# Editing a minibinder against a Poribacteria nucleotidyl transferase domain

The target is a polymerase nucleotidyl transferase domain-containing protein from a Poribacteria bacterium, possibly just one domain of it: MVDLKDIQATCDDIVREFAPLKIILFGSYADGTPTEDSDVDLLVVMPIPESQTRHQAVEIRRRIPRRFRMDVIVRSPEEIAYRVSHNDWFLREITQEGQVLYESVDAGMGPES

The starting design is a 93-residue minibinder: QEVSLEMIINLVEEAAEFFGVSFDAVKESDNRLKAIMRNKKGEKVRMKFILDGSGKLYVSVNVGDDPSVFMEYDAADPKALAEIKELIEEAVQ

Backbone model:
């Protein structure tokens, strides 16, 4: 099974290459029920147009060195808000119950002044 | 007519039977399905299907170590079932 430290290392690679706003782990690894056949499921929050999110997910998969199988969803904050308010319980569950692996300094607690 | 997880289970069963492979399918919830098998070439195939409340269907099909992303379909799109069927059949053979 995949170690959380390896997941965090891959998360760090995504942050370095793509500068997302947030990365959320979801699915069986976030629920504590992974098996040998489980993928690592990541929601990568980025400020890009909805028409480009699938292509961006493919680019993340292509450019990030893979040490384990992962599935990637890319969404903008605006698309998340829209879908959650329109009964997208999948995105709602991810954002409410997922494990935040990274959040940009501008979106979370900043450094001391 | 909207695509349902029951229709998808039937597609996986039909493809597995046609190509003579066995599979293991697990409904992780009312809206999530996972299927795992070895295809005719001996490659491990992992499929995930997630149907949300907005009628969006998320599909991931991994063959061996090939890269994948979640594909999205509108469950109400009349082409969605046929496209998913082709994806399953390509992975199983």
């Amino acid at each position: 099974m995949v170690d959380l430290k390896d997941i965090q290392a891959t998360c760090d690679d995504i942050v370095r290459e793509f500068a997302p706003l947030k990365i959320i782990l979801f699915g069986s690894y976030a629920d504590g029920t992974p098996t040998e056949d489980s993928d690592v499921d990541l929601l990568v929050v980025m400020p890009i147009p909805e028409s480009q999110t699938r292509h961006q997910a493919v680019e993340i998969r292509r450019r990030i060195p893979r040490r384990f199988r992962m599935d990637v969803i890319v969404r903008s904050p605006e698309e998340i808000a829209y879908r959650v308010s329109h009964n997208d319980w999948f995105l709602r569950e991810i954002t409410q119950e997922g494990q935040v692996l990274y959040e940009s300094v501008d979106a979370g607690m900043g450094p001391e002044s | 007519q909207e695509v349902s997880l029951e229709m998808i289970i039937n597609l996986v069963e039909e493809a597995a039977e046609f190509f003579g492979v066995s599979f293991d399918a697990v409904k992780e919830s009312d809206n999530r399905l996972k299927a795992i098998m070895r295809n005719k070439k001996g490659e491990k195939v992992r499929m995930k299907f997630i149907l949300d409340g907005s009628g969006k269907l998320y599909v991931s099909v991994n063959v061996g170590d090939d890269p994948s992303v979640f594909m999205e379909y509108d469950a109400a799109d009349p082409k969605a079932l046929a496209e998913i069927k082709e994806l399953i059949e390509e992975a199983v053979q």

The site mixes charged and nonpolar surfaces. The target's Asp37, Asp39, Asp41 and Asp71 are acidic, while its Arg61, Arg69, Arg75 and Arg83 are basic. Its Phe26, Ile73, Trp89 and Phe90 offer hydrophobic side chains. The binder meets this surface with several strands and their connecting loops.

All structures and binding effects described here are computed, and none is measured. Each mutant is made from the current lead and compared with it, beginning with the starting design.

## D52K and Y58N

D52K with Y58N leaves the design a weaker predicted binder. In the current lead, Asp52 sits near the target's like-charged Asp88, while Tyr58 hydrogen bonds to that aspartate and packs against the target's Phe90. Lysine might ease the repulsion, but asparagine gives up an aromatic ring. The mutant has no reliable pose, so either effect is conjecture.

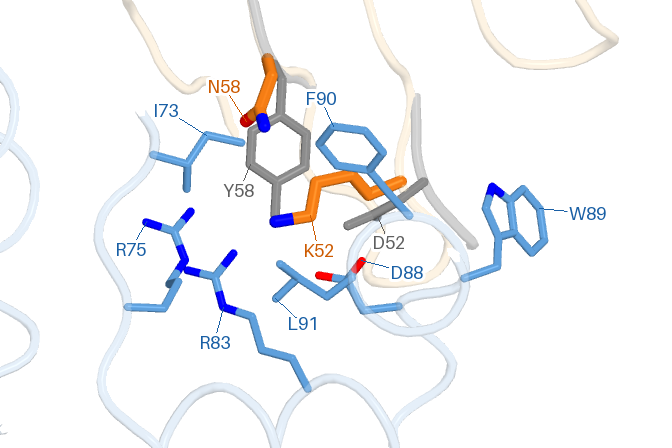
Y58N and D52K are overlaid on the earlier pose near target Arg83, Asp88 and Phe90, with old side chains gray, new ones orange and target residues blue. Each close-up shows one of several predicted models, with close polar atoms joined by dashes; the text follows the consensus of the predictions, so the two can differ.

## I50D, G53H and E72R

With I50D, G53H and E72R, predicted binding goes down. The current lead's Ile50 rests on target Phe90, its Gly53 backbone bonds to target Asn87, and its Glu72 forms salt bridges with target Arg75 and Arg83. The mutant cannot be placed confidently, but an acid beside a hydrophobic ring and an arginine facing arginines are both plausible liabilities.

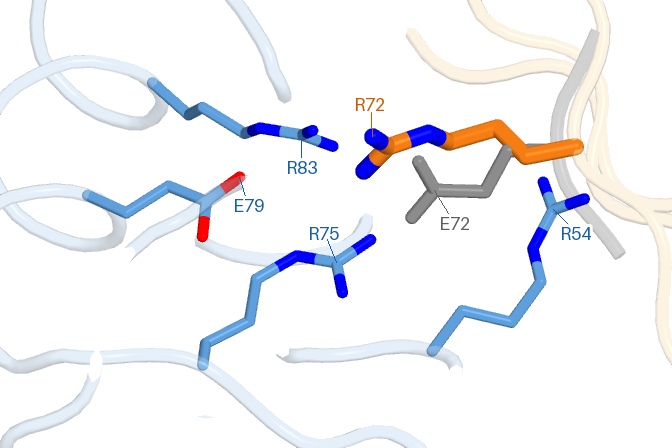
E72R is overlaid on the earlier pose beside target Arg54, Arg75, Glu79 and Arg83.

## S60A and F70W

A note on S60A with F70W: predicted binding goes up sharply. The binder's Phe70 packs against target Phe26, Asp71 and Ile73. Tryptophan keeps these partners and extends to target Asp41, Val72 and Phe90. It also hydrogen bonds to Asp41, as its ring NH allows, and pairs backbones with Val72.

The binder's Ser60 and Ser68 hydrogen bonds to target Asp71 disappear, and Ala60 packs there instead. Tryptophan's fuller fit is an appealing explanation, though the edits are not tested separately. Both carry forward in the new current lead.

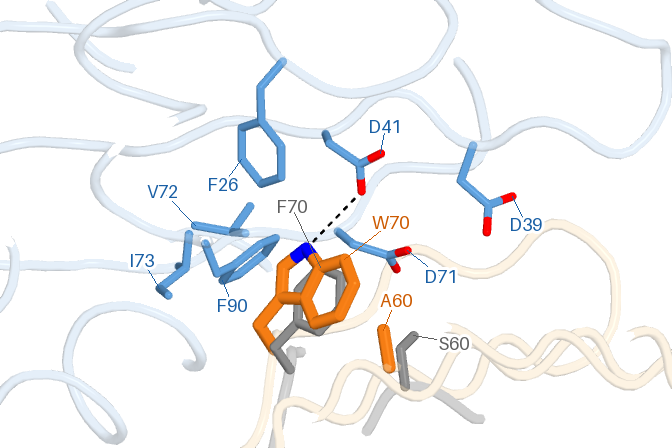
F70W and S60A are shown with target Phe26, Asp41, Asp71, Ile73 and Phe90.

## E13K and K48R

E13K with K48R leaves a much weaker binder in the prediction. Binder position 13, in a helix, has no steady target contact either way. Arg48 keeps lysine's salt bridges to target Asp39, Asp41 and Asp71.

Nearby, the binder's Arg46 switches its bridge from target Asp37 to Asp39, and its Tyr58 and Ala60 lose packing on target Ile73 and Asp71, respectively. The bulkier arginine may disturb its neighbors, but these shifts do not clearly explain so large a drop.

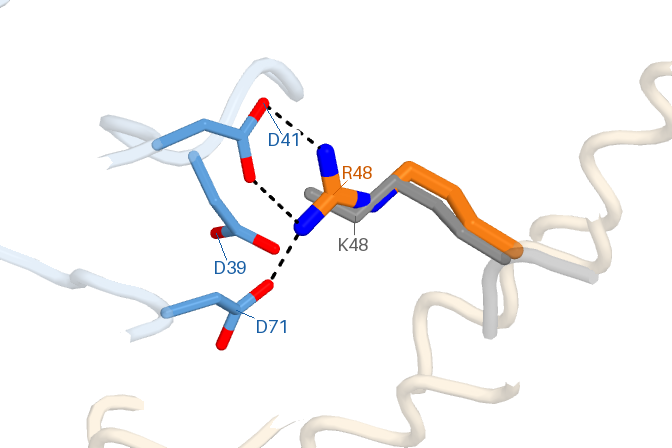
K48R is shown with target Asp39, Asp41 and Asp71.

## G53A, A60W and E72S

What happens with G53A, A60W and E72S is that modelled binding falls steeply. In the current lead, Gly53 bonds through its backbone to target Asn87, Ala60 lies against target Asp71, and Glu72 pairs with target Arg75 and Arg83. No dependable pose emerges. Tryptophan may overfill the alanine's space, and serine cannot replace glutamate's charge.

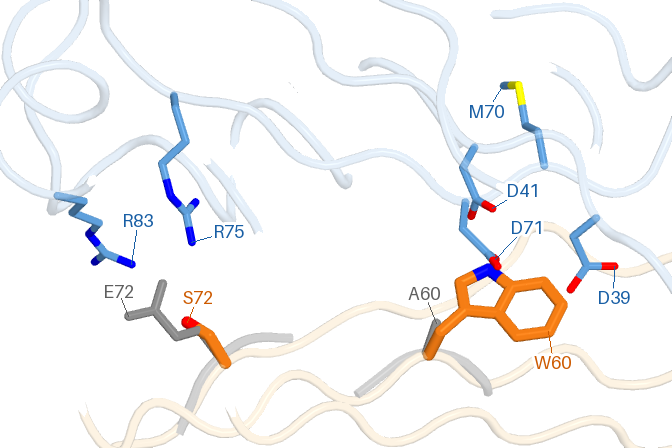
A60W and E72S are overlaid on the earlier pose near target Asp71, Arg75 and Arg83.

## D52R, N62R and D66W

For D52R, N62R and D66W, predicted binding goes far down. The binder's Asp52 packs against target Asp88 and Trp89, its Asn62 hydrogen bonds to target Asp71, and its Asp66 bridges to target Arg66. The new contacts are uncertain. Arginines near acids look attractive on paper, but they need room, and tryptophan removes an existing charge pair.

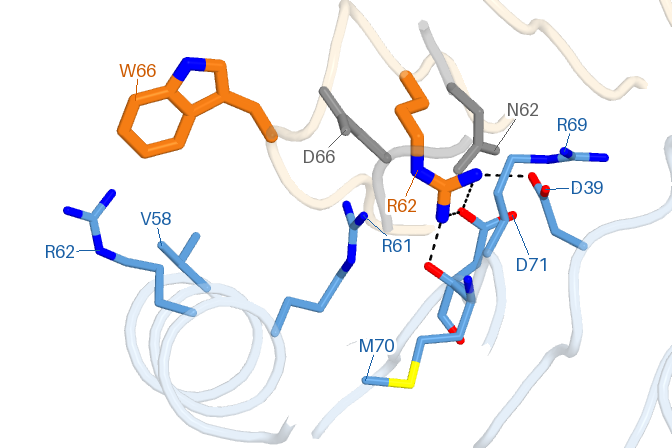
N62R and D66W appear with target Asp39, Arg61, Arg69 and Asp71.

## S68H and E72M

S68H with E72M leaves the binder far weaker, as modelled. The current lead's Ser68 makes backbone hydrogen bonds with target Met70 and Val72, a close approach that histidine might disrupt. Methionine at binder position 72 has no charge to offer target Arg75 and Arg83. Without a trustworthy pose, both explanations remain inferences.

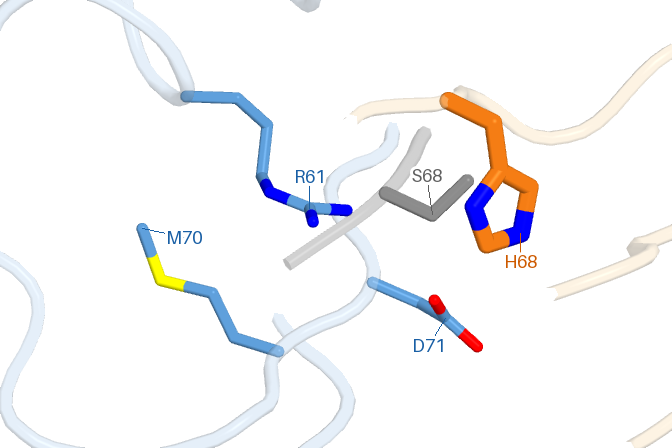
S68H is shown with target Arg61, Met70 and Asp71.

## D52R, S68L and E72W

Under D52R, S68L and E72W, computed binding drops heavily. The binder's Asp52 neighbors target Asp88 and Trp89, its Ser68 follows the target backbone, and its Glu72 engages target arginines. Every replacement is larger, and tryptophan also forfeits the salt bridges. Crowding and lost attraction are reasonable guesses, but the mutant's placement is unresolved.

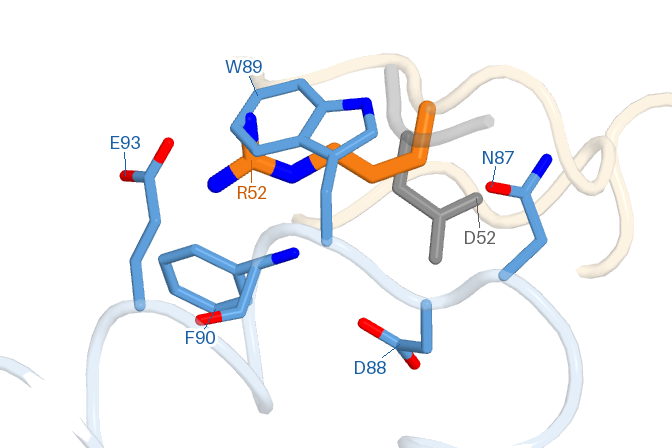
D52R is overlaid on the earlier pose near target Asn87, Asp88, Trp89 and Glu93.

## R32M, S68A and E72I

A note on R32M, S68A and E72I: expected binding goes down greatly. The binder's Arg32 lies against target Trp89 and bridges to target Glu93. Replacing both it and Glu72 removes complementary charges in separate places. Alanine could in principle keep the backbone bonds of binder Ser68, but there is no reliable pose to show whether it does.

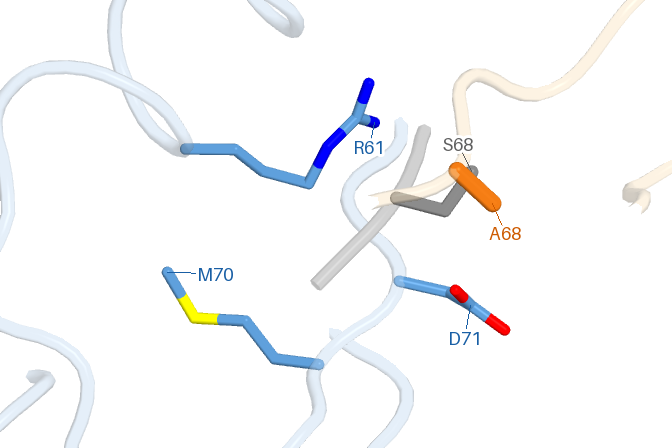
S68A appears beside target Arg61, Met70 and Asp71.

## N62H and W70L

N62H with W70L leaves a much weaker predicted binder. The binder's His62 keeps asparagine's hydrogen bond to target Asp71, adds one to target Asp39, and packs on target Asp39 and Arg69. Its Leu70 still touches target Asp71 and Ile73, but loses Phe26, Phe90 and the bonds to Asp41 and Val72.

Binder Pro67 and Ser68 also lose their hold on target Met70. The smaller residue at 70 probably loosens the loop, a cost that histidine's added contacts do not appear to repay.

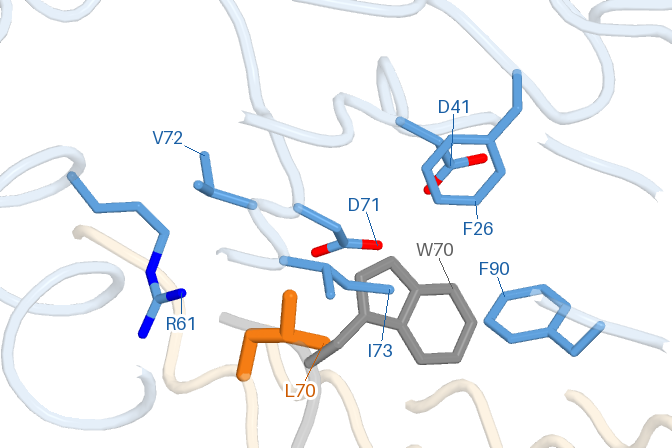
W70L is shown with target Phe26, Asp41, Asp71, Ile73 and Phe90.

## Y58L, S68L and W70H

What happens with Y58L, S68L and W70H is that predicted binding falls sharply. The binder's Tyr58 packs on target Ile73, Asp88 and Phe90 and hydrogen bonds to target Arg83 and Asp88. Leucine lacks its hydroxyl, histidine offers less surface than Trp70, and the backbone-pairing Ser68 is enlarged too. Any of these could matter, as the complex cannot be modelled confidently.

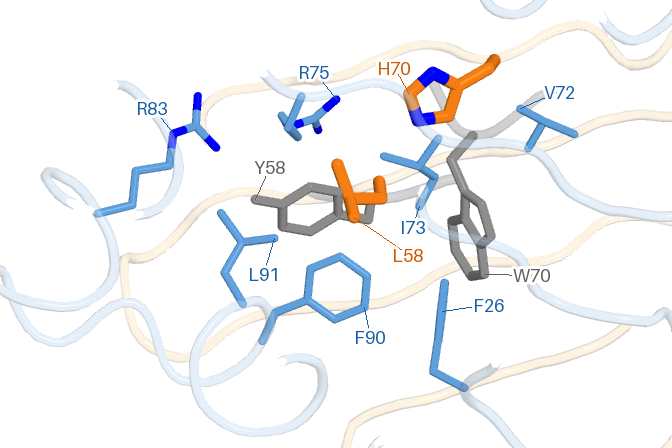
W70H and Y58L appear with target Phe26, Ile73, Arg83 and Phe90.

## L51A, A60L and V69M

For L51A, A60L and V69M, modelled binding goes far down. The binder's Leu51 only grazes target Trp89, whereas its Ala60 sits against target Asp71 and its Val69 nestles on the target helix at Ala57, Val58 and Arg61. The mutant's pose is uncertain, but longer side chains at 60 and 69 could hold the surfaces apart.

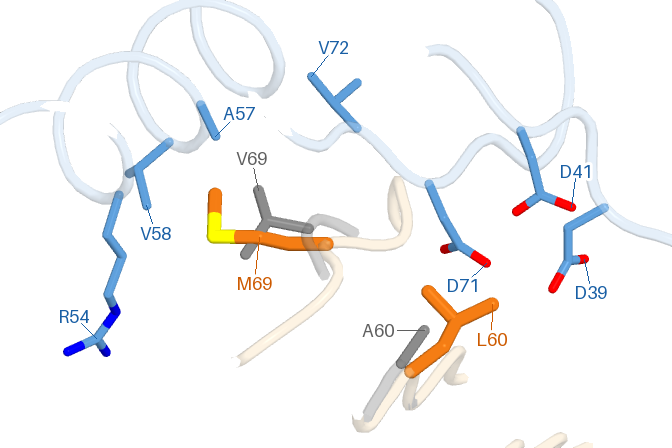
V69M and A60L are overlaid on the earlier pose near target Ala57, Val58 and Asp71.

## S54T, S68Y and V69D

S54T, S68Y and V69D are predicted to leave the binder much weaker. The current lead's Ser54 pairs backbones with target Asn87, as its Ser68 does with target Met70 and Val72. No convincing arrangement emerges for the mutant. Added bulk may disturb those bonds, and aspartate seems a poor match for target Ala57 and Val58, even with Arg61 nearby.

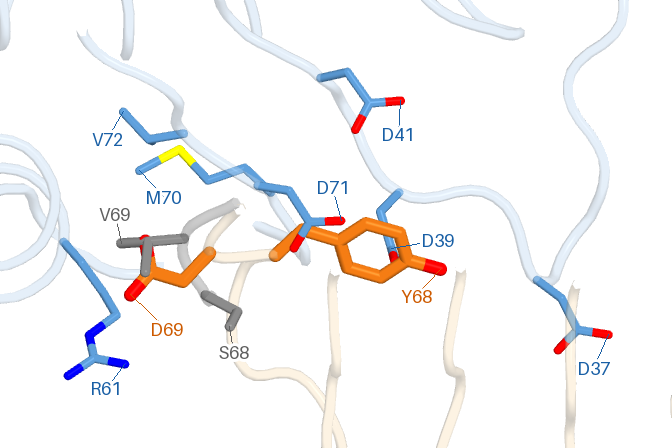
V69D and S68Y are overlaid on the earlier pose near target Arg61, Met70, Asp71 and Val72.

## A60R, P67E and M71Q

With A60R, P67E and M71Q, computed binding declines steeply. All three original residues supply packing: binder Ala60 on target Asp71, binder Pro67 on target Arg61, Arg66 and Met70, and binder Met71 on target Arg54. The new charges look complementary, yet no reliable pose results. Fit may matter more than charge here, particularly at 60.

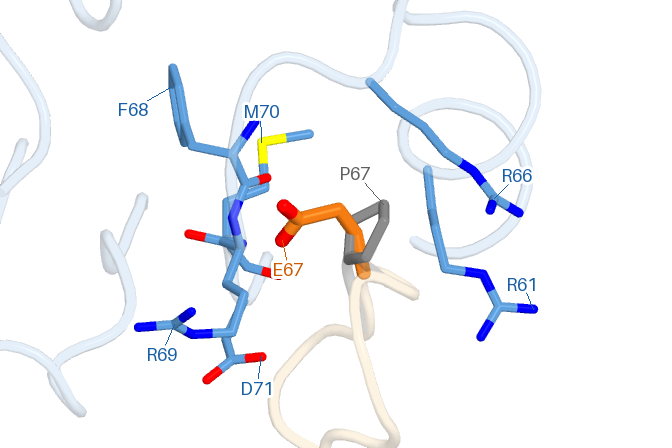
P67E is shown with target Arg61, Arg66, Phe68 and Met70.

## R32L and D52E

A note on R32L with D52E: predicted binding goes down a long way. Leucine cannot keep the salt bridge from binder Arg32 to target Glu93. Glutamate at binder position 52 retains the negative charge near target Asp88 and adds length. Either could hurt, though the mutant's contacts cannot be established.

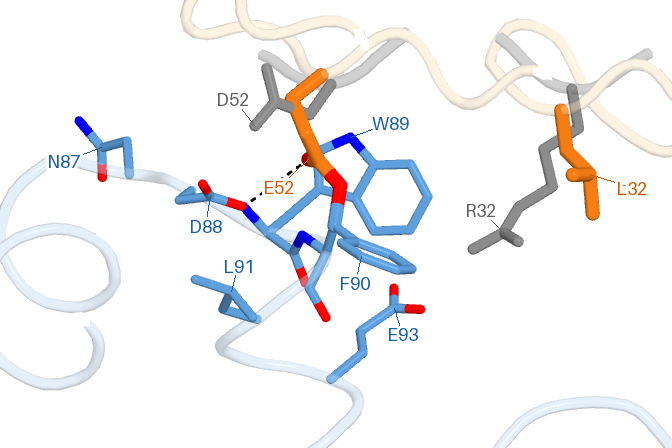
D52E and R32L appear with target Asp88, Trp89 and Glu93.

## L51M, P67S and A82E

L51M, P67S and A82E leave a far stronger predicted binder. Where binder Pro67 offers packing, Ser67 keeps contact with target Met70, hydrogen bonds to the backbone of target Phe68 and Met70, and bonds through its own backbone to target Arg61. A small hydroxyl-bearing residue seems well suited to this exposed backbone.

Binder Met51, like leucine, only brushes target Trp89, and position 82 makes no steady target contact. At target Asn87, binder Ser54 gains packing while Gly53 loses a backbone bond. The contacts point toward serine, but no mutant isolates it. All three edits enter the current lead.

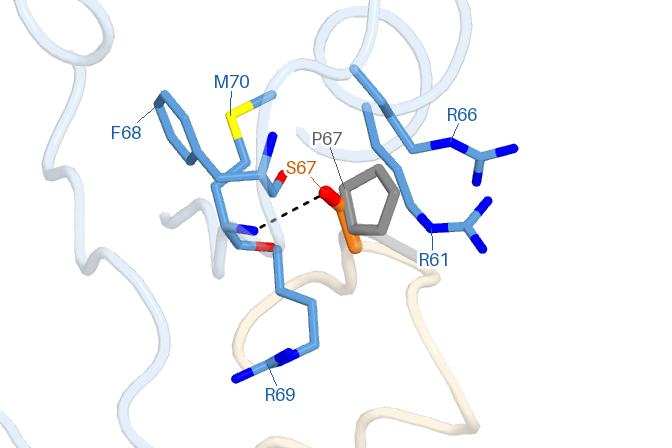
P67S is shown with target Arg61, Arg66, Phe68 and Met70.

## M51L, D52G and D66E

What happens with M51L, D52G and D66E is that predicted binding goes up. Gly52 removes the binder's charge beside target Asp88 and pairs backbones with target Trp89 and Phe90. The restored Leu51 also bonds to Trp89 through its backbone. Having no side chain at 52 may permit a closer approach, which would fit the losses in mutants carrying lysine, arginine or glutamate there.

Meanwhile, binder position 66 trades its salt bridge with target Arg66 for one with Arg61, and binder Trp70 gains packing on target Asp41. The credit cannot be divided, and this mutant becomes the current lead.

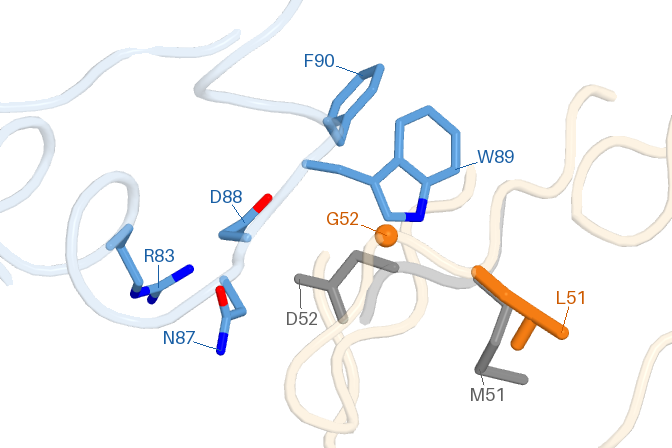
D52G and M51L appear with target Asn87, Asp88, Trp89 and Phe90.

## S54Q and W70A

For S54Q with W70A, expected binding goes down sharply. The binder's Ser54 bonds to the backbone of target His86 and Asn87, while glutamine holds only His86. Ala70 merely skims target Val72 and Ile73, giving up tryptophan's broad packing and hydrogen bonds. Binder Tyr58 also loses target Asp88. The vacated space at 70 is the likelier cause, consistent with the leucine and histidine mutants.

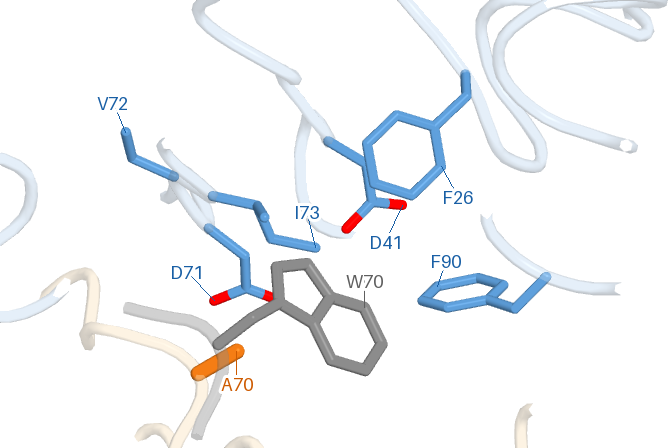
W70A is shown with target Phe26, Asp41, Val72, Ile73 and Phe90.

## The final design

The best design overall comes from the M51L, D52G and D66E mutant, and is predicted to bind far better than the start. It carries D52G, S60A, D66E, P67S, F70W and A82E, with position 51 back at leucine.

Its sequence is: QEVSLEMIINLVEEAAEFFGVSFDAVKESDNRLKAIMRNKKGEKVRMKFILGGSGKLYVAVNVGDESSVWMEYDAADPKALEEIKELIEEAVQ

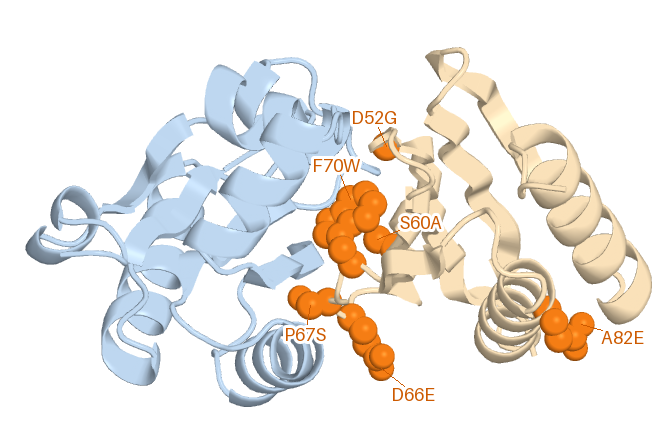
The final complex shows the target in pale blue and the binder in pale orange, with side chains that differ from the start as orange spheres.

## What this target wants from a binder

The predictions favor tryptophan at binder position 70, where it spans target Phe26, Ile73 and Phe90 and hydrogen bonds to target Asp41. Binder Tyr58 provides a similar mix of packing and polar bonding. Where the chains run close, small binder residues are favored: Gly52, Ser67 and Ser68 along the target backbone, and Ala60 against target Asp71. The binder's compact, hydrophobic Val69 suits the target helix.

The favored design also matches charges. Its Glu72 faces target Arg75 and Arg83, its Glu66 faces target Arg61, its Arg32 faces target Glu93, and its Lys48 faces target Asp41 and Asp71.

On the binder, the predictions argue against shrinking the aromatics at 58 and 70, adding bulk at 52, 60 or 68, and removing the charges at 32 and 72. Even a conservative swap such as K48R deserves caution. Because every mutant combines edits, each of these preferences is an inference from the overall pattern.